# Changes to an antibody Fv against Bacteroides caccae serine acetyltransferase

Target, serine acetyltransferase from Bacteroides caccae (possibly a single domain; its residues carry no prefix): MKLNIDIPLNVCGYGLRIRHLSGGGGILLNARKIGNYCSFNSGVLLGNKDDNSKKPILGERVSFGPSAKAFGDIVIEDDVFVAPGAIVTKSVSKSQIVGGIPAKLLKNK

Starting Fv (heavy chain H: and light chain L:, each numbered sequentially): VH: QVQLQESGPGLVKPSETLSLTCSVSGGSSSIYERTWIRQPPGKGLEWVGYIFYGEFTEYNPSLKSRITISVAPSKNHFSLELTSMTAADTAVYYCARGSDESPIRAAYWGQGTLVTVSS VL: DIVMTQSPVSLPVTPGEPASISCNSSQSLLYGDVNNLPDWYLQKPGQSPKLMIYLYGDRAFGVPDRFSGSGSGTDFTLKISRVEAEDVGVYYCMQSLHLPYTFGPGTRVDIK

The predicted pose of the binder on its target:
């Protein structure tokens, strides 16, 4: 099994945590900035939708569940949890749990 | 309208490699998950694997070392190679792709192509 | 692998009446506080499967509101509030929380 992991170190803060489980997926963290203490499961993608200059910005302690993805020129603020399989295409306010396609607020932390 | 169509041989000899191509009209974004699913005659569906963002693949562990899924640079077609075919691999093979509303779900399906493994 | 099971295997229906299909997972699909539901596909006779329900019971584009998905943990249900003749076919549940993605064996819905 080959693991496809692409993490641009010049955009990541301290305490980055990558969670790989048996049968996991690749991880692509093509973001403009990733804050400290962020956590990513297998199958997570951060990236542009159409334009390479339109990449997500993540705050501190943001966590992505398995297969969750975020695209485009959006800000995901501190302490957000992105539920498994969610597709985030709009900015997310701090301390929210979001899920779905497109992702919407599920609850406040 | 997004349309998907499988193409490739309908008959494959035992131990040979199956090569299928899915041609896609209508949209070519890298964010779509591109998936292969198969269905043995008279039986249920089995997820074969997907490719995402042009290079990130996940394969069914039951087939793991035998599968290669790839996508063309244009993203207008993607392929399945399955090596060492046996009678157990006889199935209708479907390609599927995500949509703008559901990039990681099988929103669009091809019509399916029957692949028979026979001497 | 998460094994998905379905019941009944075959479900004869009368148009206008409700119908219900069960799907069970061998492992909980809860992830923290998030209640993940299986996706549901319908394969009409001679056709490719079609996505009907996904994620949290969301209906795919063009799917009538007589279809609904529900459940929690390991026990899930697809309901059709008033069956129509066009609803015949095989319904598959599928979990897409953990790799590999896995389908249930299918429930055949036919008119009596």
């Amino acid at each position: 099994m080959k693991l496809n992991i692409d993490i641009p170190l010049n955009v990541c803060g301290y305490g980055l945590r990558i969670r790989h489980l048996s049968g996991g997926g690749g991880i692509l963290l093509n973001a403009r900035k990733i804050g400290n203490y962020c956590s990513f499961n297998s199958g997570v993608l951060l990236g542009n939708k159409d334009d390479n200059s339109k990449k997500p910005i993540l705050g501190e302690r943001v966590s992505f569940g398995p297969s969750a993805k975020a695209f485009g020129d959006i800000v995901i603020e501190d302490d957000v949890f992105v539920a498994p399989g969610a597709i985030v295409t709009k900015s997310v306010s701090k301390s929210q749990i979001v899920g779905g396609i497109p992702a919407k607020l599920l609850k406040n932390k | 309208q997004v349309q998907l169509q499988e193409s490739g041989p309908g008959l494959v000899k035992p131990s040979e490699t199956l090569s299928l191509t899915c041609s896609v009209s209508g949209g070519s974004s890298s964010i779509y998950e591109r998936t292969w699913i198969r269905q043995p005659p008279g039986k249920g569906l089995e997820w074969v694997g997907y490719i995402f963002y042009g290079e990130f693949t996940e394969y069914n562990p039951s087939l793991k070392s035998r599968i290669t899924i790839s996508v063309a640079p244009s993203k207008n077609h993607f392929s399945l190679e399955l090596t060492s075919m046996t009678a157990a691999d006889t199935a209708v093979y479907y390609c599927a792709r995500g949509s703008d509303e559901s990039p990681i779900r099988a929103a669009y399906w091809g019509q399916g192509t029957l692949v028979t493994v026979s001497s | 692998d998460i094994v998905m099971t379905q019941s009944p295997v075959s479900l004869p229906v009368t148009p206008g009446e409700p119908a219900s299909i069960s799907c069970n997972s061998s492992q909980s699909l809860l992830y923290g506080d998030v209640n993940n539901l299986p996706d549901w596909y319908l394969q009409k006779p001679g056709q490719s499967p079609k996505l009907m329900i996904y994620l949290y019971g969301d209906r795919a584009f063009g799917v009538p509101d007589r279809f609904s998905g529900s459940g929690s943990g390991t026990d899930f249900t697809l309901k059709i509030s008033r069956v129509e003749a066009e609803d015949v076919g095989v319904y598959y549940c599928m979990q897409s929380l953990h790799l590999p993605y896995t389908f249930g064996p299918g429930t055949r819905v036919d008119i009596k």

Every structure and binding effect described here is a computational prediction, not a measurement.

## Trial 1: H:E58D

H:E58D, in CDR-H2, is predicted to be tolerated, with no clear gain, and the starting design remains the running best. The glutamate rests on G25 and hydrogen bonds to the backbone of G25 and G26, in a glycine-rich target loop. Aspartate keeps the packing and the bond to G26. Glycines leave their backbone exposed, and the shorter acid appears to serve about as well against it.

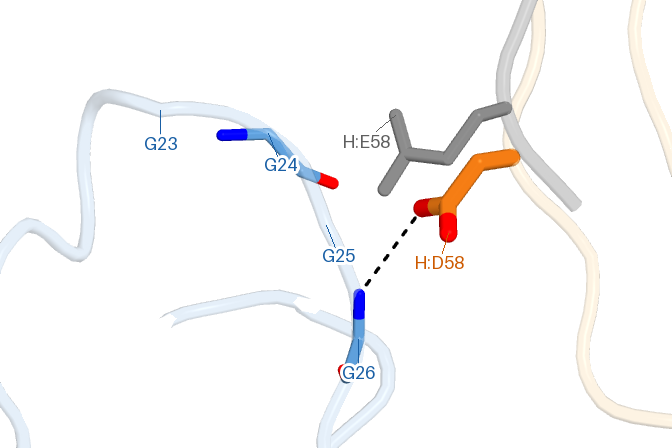
H:E58D beside target G23 to G26, with the old side chain in gray, the new one in orange and target residues in blue. Only one of the repeated predictions is pictured each time, with dashes for its possible hydrogen bonds; the text goes by what most predictions agree on, which may be fewer bonds.

## Trial 2: H:I104E

The predicted effect of H:I104E, in CDR-H3, is negative, and the change is dropped. The isoleucine lies against K69, G85, I87 and I101. With glutamate, the complex cannot be modelled reliably, so its contacts are unknown. A carboxylate may be costly to strip of water beside the target's isoleucines, even with K69 nearby.

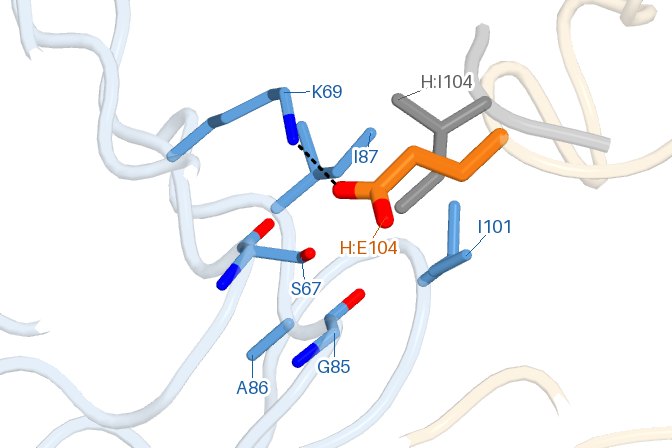
H:I104E with target K69, G85, I87 and I101.

## Trial 3: H:E58N

H:E58N is expected to enhance affinity and becomes the running best. Glutamate's hydrogen bonds to G25 and G26 give way to a faint contact between asparagine and G24 to G26, while L:Y56 loses its packing on G99. These contacts do not account for a gain. Since the similarly sized aspartate brings none, the benefit may come from removing the negative charge next to the loop.

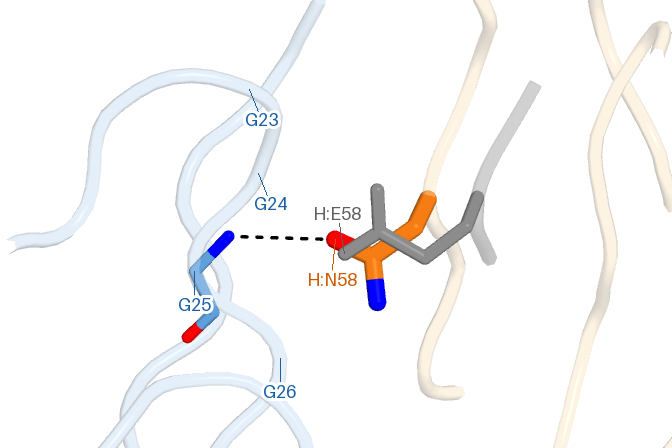
H:E58N next to target G23, G24, G25 and G26.

## Trial 4: L:Y31I

In CDR-L1, L:Y31I is predicted to be severely damaging and is not kept. The tyrosine hydrogen bonds to N41 and covers G65, P66, F81 and P84, whereas the isoleucine variant has no dependable pose. Flat aromatic rings stack well against proline and phenylalanine, and a shorter, branched side chain probably cannot cover the same surface.

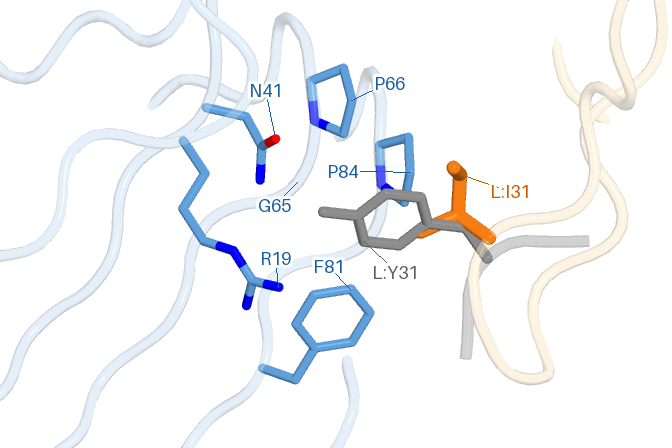
L:Y31I with target N41, G65, P66, F81 and P84.

## Trial 5: L:Y101L

L:Y101L, in CDR-L3, is expected to reduce affinity, so the tyrosine stays. It hydrogen bonds to S67, while leucine makes no persistent contact with the target. Leucine has neither the reach nor the hydroxyl of tyrosine, which plausibly explains the loss.

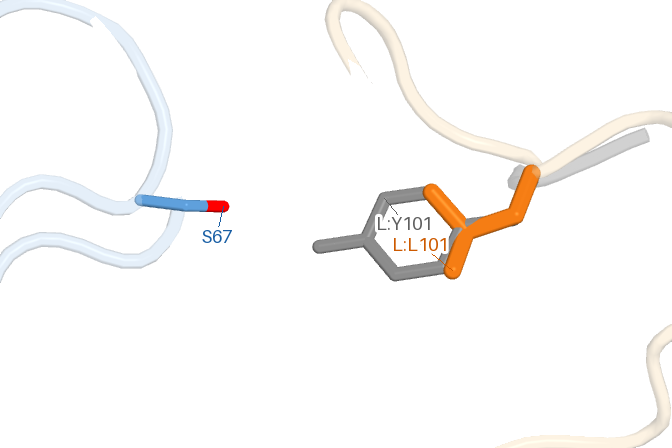
L:Y101L near target S67.

## Trial 6: H:I31L

The CDR-H1 change H:I31L is predicted to be advantageous and joins H:E58N in the running best. Both side chains pack on F71, and elsewhere L:N36 gains contact with P84. Leucine keeps the hydrophobic character but branches farther from the backbone, which may let it sit more comfortably on the ring. The local contacts alone do not distinguish the two.

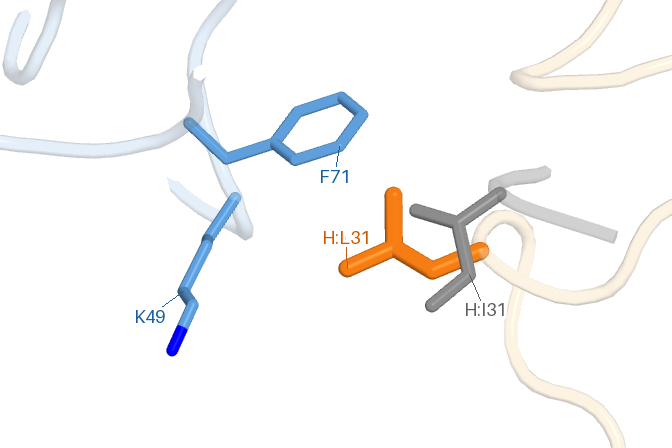
H:I31L beside target K49 and F71.

## Trial 7: L:L97W/L:Y101I

For L:L97W/L:Y101I, both in CDR-L3, the predicted effect is strongly negative, and neither change is carried forward. In the running best, L:L97 packs on P84 and L:Y101 hydrogen bonds to S67. The variant's pose is too uncertain to interpret. Isoleucine cannot make the tyrosine's bond, and tryptophan may crowd P84, but their shares of the loss cannot be separated.

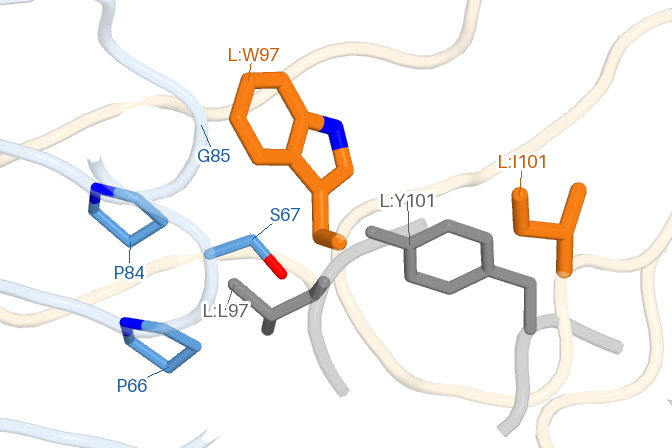
L:L97W/L:Y101I with target P66, S67, P84 and G85.

## Trial 8: H:F56H

H:F56H, in CDR-H2, is predicted to be damaging and is set aside. Phenylalanine spreads across G26, I27, L28, G43 and L45, while histidine retains only L28 and L45. The smaller, more polar ring seems a poorer cover for this patch of aliphatic side chains and glycines.

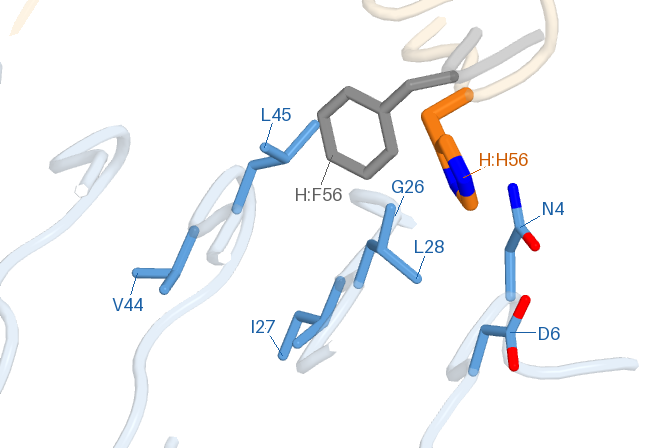
H:F56H against target G26, I27, L28 and L45.

## Trial 9: H:I104S

The predicted effect of H:I104S is positive, and it enters the running best. Isoleucine packs on K69, G85, I87 and I101, whereas serine only grazes I87 and I101. Elsewhere, H:Y53 gains a hydrogen bond to N30 and L:N36 loses contact with P84. A gain despite less packing suggests that space here is tight. A small, uncharged residue may let CDR-H3 settle without the cost of burying a glutamate.

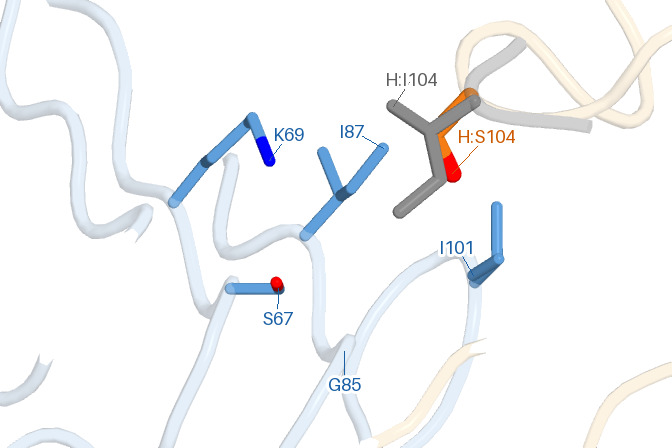
H:I104S with target K69, G85, I87 and I101.

## Trial 10: L:N36M

L:N36M, in CDR-L1, is predicted to be neutral, leaving the running best unchanged. Methionine packs on P84, which asparagine only brushes. L:V34 also reaches P84, L:L55 meets G85, and L:Y56 hydrogen bonds to the P84 backbone, while H:Y53 loses its bond to N30. A flexible nonpolar side chain suits a proline surface, but the added contacts bring no net predicted benefit.

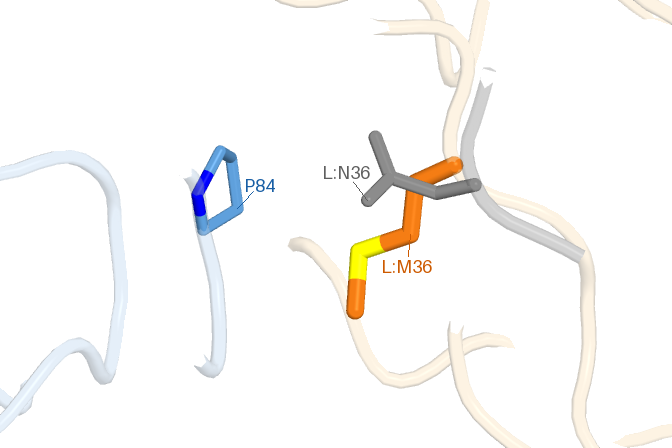
L:N36M beside target P84.

## Trial 11: H:Y32T

H:Y32T, in CDR-H1, is expected to reduce affinity and is discarded. Neither residue makes lasting contact with the target. With threonine, H:E33 gains a salt bridge to K69, but H:Y53 loses its packing on L28 and N48 and its bond to N30. The effect appears indirect, perhaps because the tyrosine ring supports the shape of the heavy-chain loops.

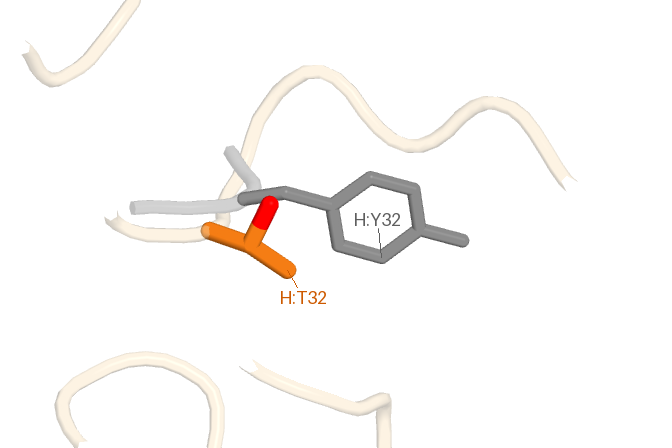
H:Y32T, with no target residue close enough to be drawn.

## Trial 12: L:Y56K

The CDR-L2 change L:Y56K is predicted to be tolerated, but offers no advantage and is not adopted. Tyrosine packs on G99 and G100, while lysine makes only a glancing contact with L106. New packing appears between L:N36 and P84, L:L55 and G85, and L:L97 and P66. Meanwhile H:Y53 loses contact with L28 and its bonds to N30 and N48. The ring at L:56 seems dispensable, possibly because these shifts offset one another.

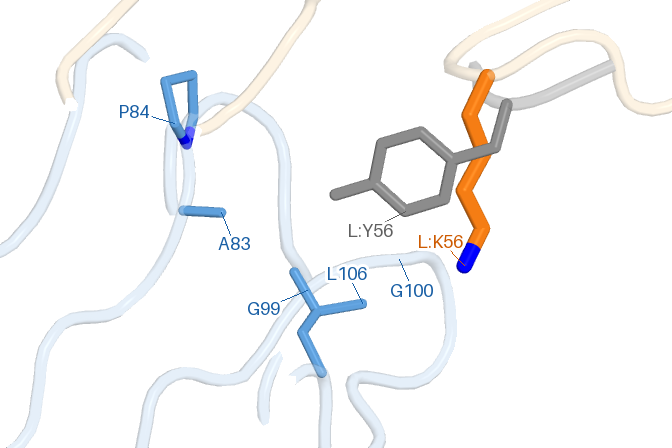
L:Y56K with target G99, G100 and L106.

## Trial 13: H:S104W

H:S104W is expected to reduce affinity sharply, so serine is retained. Tryptophan packs on I87 and I101, which serine scarcely reaches, but the neighboring H:P103 loses contact with I87. The indole may prop CDR-H3 away from the target. With serine ahead of isoleucine, and glutamate and tryptophan both unfavorable, this position appears to prefer a small, neutral side chain.

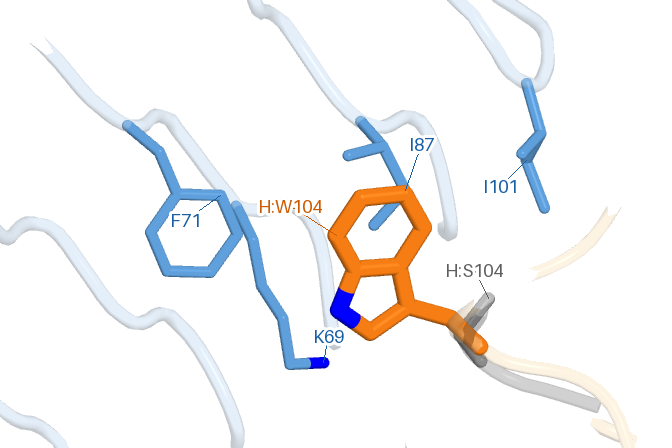
H:S104W near target K69, F71, I87 and I101.

## Trial 14: H:F56W/L:L55D

Together, H:F56W/L:L55D, in CDR-H2 and CDR-L2, are predicted to be highly damaging, and both are dropped. Beforehand, H:F56 covers the patch around I27, L28 and L45, and L:L55 packs on G100 and I101. Afterwards, no reliable pose emerges. Tryptophan could be too large for its patch, and aspartate would put a charge against a nonpolar surface. Either or both may be responsible.

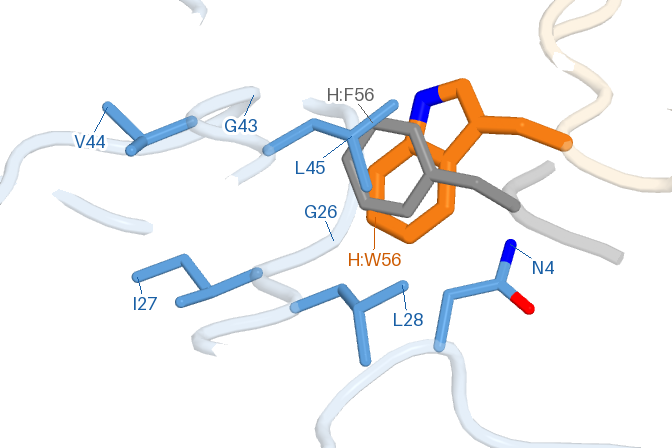
H:F56W with target G26, I27, L28, G43 and L45.

## Trial 15: H:Y53N

H:Y53N, in CDR-H2, is expected to leave affinity about the same, and the running best keeps its tyrosine. That residue packs on L28, L45, G47, N48 and F71 and hydrogen bonds to N30 and N48. Asparagine retains just a light touch on F71. New packing of H:E55 on L28, L:N36 on P84 and L:L99 on G25 may compensate. Evidently an extensive set of contacts need not make a residue essential to predicted binding.

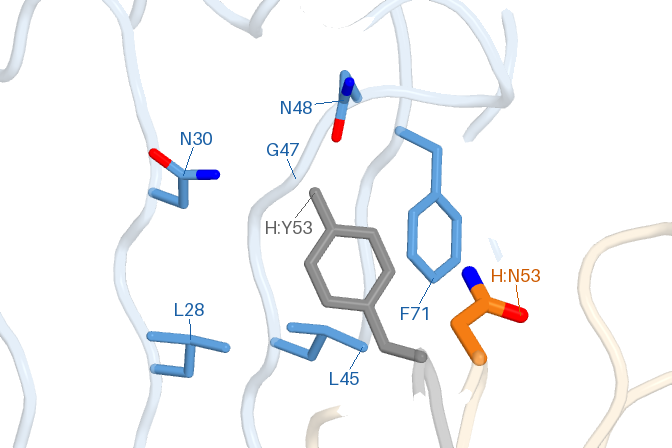
H:Y53N among target L28, N30, L45, G47, N48 and F71.

## Trial 16: H:S102Y/L:Y31W

For H:S102Y/L:Y31W, in CDR-H3 and CDR-L1, the predicted effect is positive, and both changes enter the running best. At H:102, serine and tyrosine alike only skim I101. At L:31, tryptophan keeps the packing on G65, P66, F81 and P84 and rests on N41 instead of hydrogen bonding to it. The L:L97 backbone gains a bond to S67, while H:Y53 loses its bond to N30 and H:P103 its contact with I87. A broad indole plausibly suits the proline-rich patch, but neither change is tested alone, so neither can take the credit.

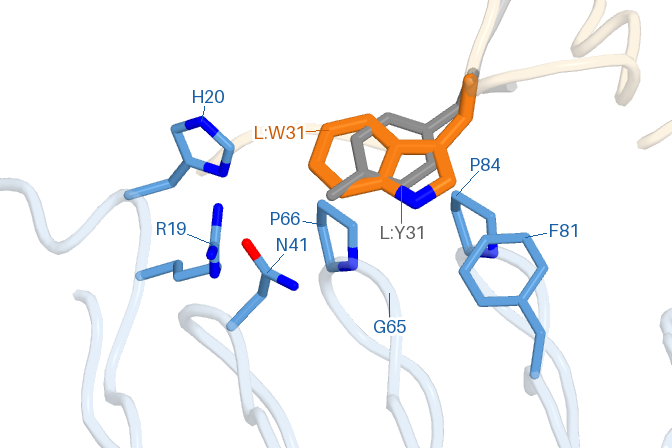
L:Y31W against target N41, G65, P66, F81 and P84.

## The final design

The best design overall carries H:I31L/H:E58N/H:S102Y/H:I104S/L:Y31W. Its predicted binding is far better than that of the starting design, and its interface is modelled with confidence.

Final Fv: VH: QVQLQESGPGLVKPSETLSLTCSVSGGSSSLYERTWIRQPPGKGLEWVGYIFYGEFTNYNPSLKSRITISVAPSKNHFSLELTSMTAADTAVYYCARGSDEYPSRAAYWGQGTLVTVSS VL: DIVMTQSPVSLPVTPGEPASISCNSSQSLLWGDVNNLPDWYLQKPGQSPKLMIYLYGDRAFGVPDRFSGSGSGTDFTLKISRVEAEDVGVYYCMQSLHLPYTFGPGTRVDIK

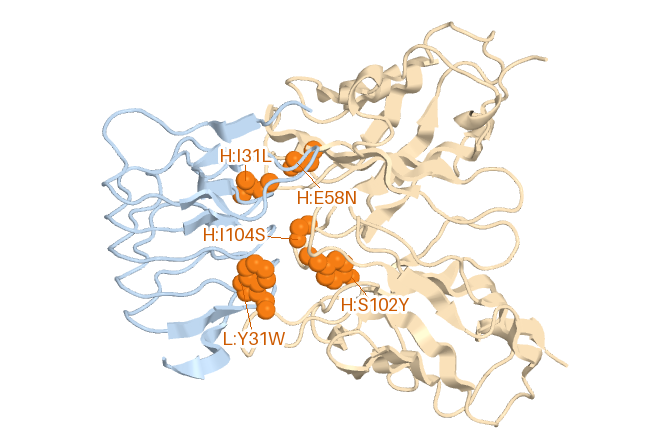
The whole final complex, with the target in pale blue, the binder in pale orange and side chains that differ from the start as orange spheres.

## What this target wants from a binder

The predictions favor aromatic cover on two target patches. At L:31, tyrosine or tryptophan lies across G65, P66, F81 and P84, and the hydrogen bond to N41 appears optional. At H:56, phenylalanine fits the surface formed by G26, I27, L28, G43 and L45. They also favor tyrosine at L:101 for its bond to S67, leucine at H:31 against F71, and tyrosine at H:32, apparently as structural support.

Small, neutral polar residues are favored at H:104, where serine sits beside I87 and I101, and at H:58, where asparagine hydrogen bonds to the G26 backbone in the final model. That model also has H:F52 on L45, K69 and F71, L:L55 on G100 and I101, L:L97 on P84, and a salt bridge from L:D33 to K107, though none of these binder residues is tested on its own. H:53, L:36 and L:56 each accept a quite different side chain with little predicted effect.

The predictions argue against glutamate or a bulky ring at H:104, histidine at H:56, and aliphatic replacements for the rings at L:31 and L:101. They also warn against judging a change by its contacts alone, since on this target added packing can come with weaker predicted binding, and reduced packing with stronger.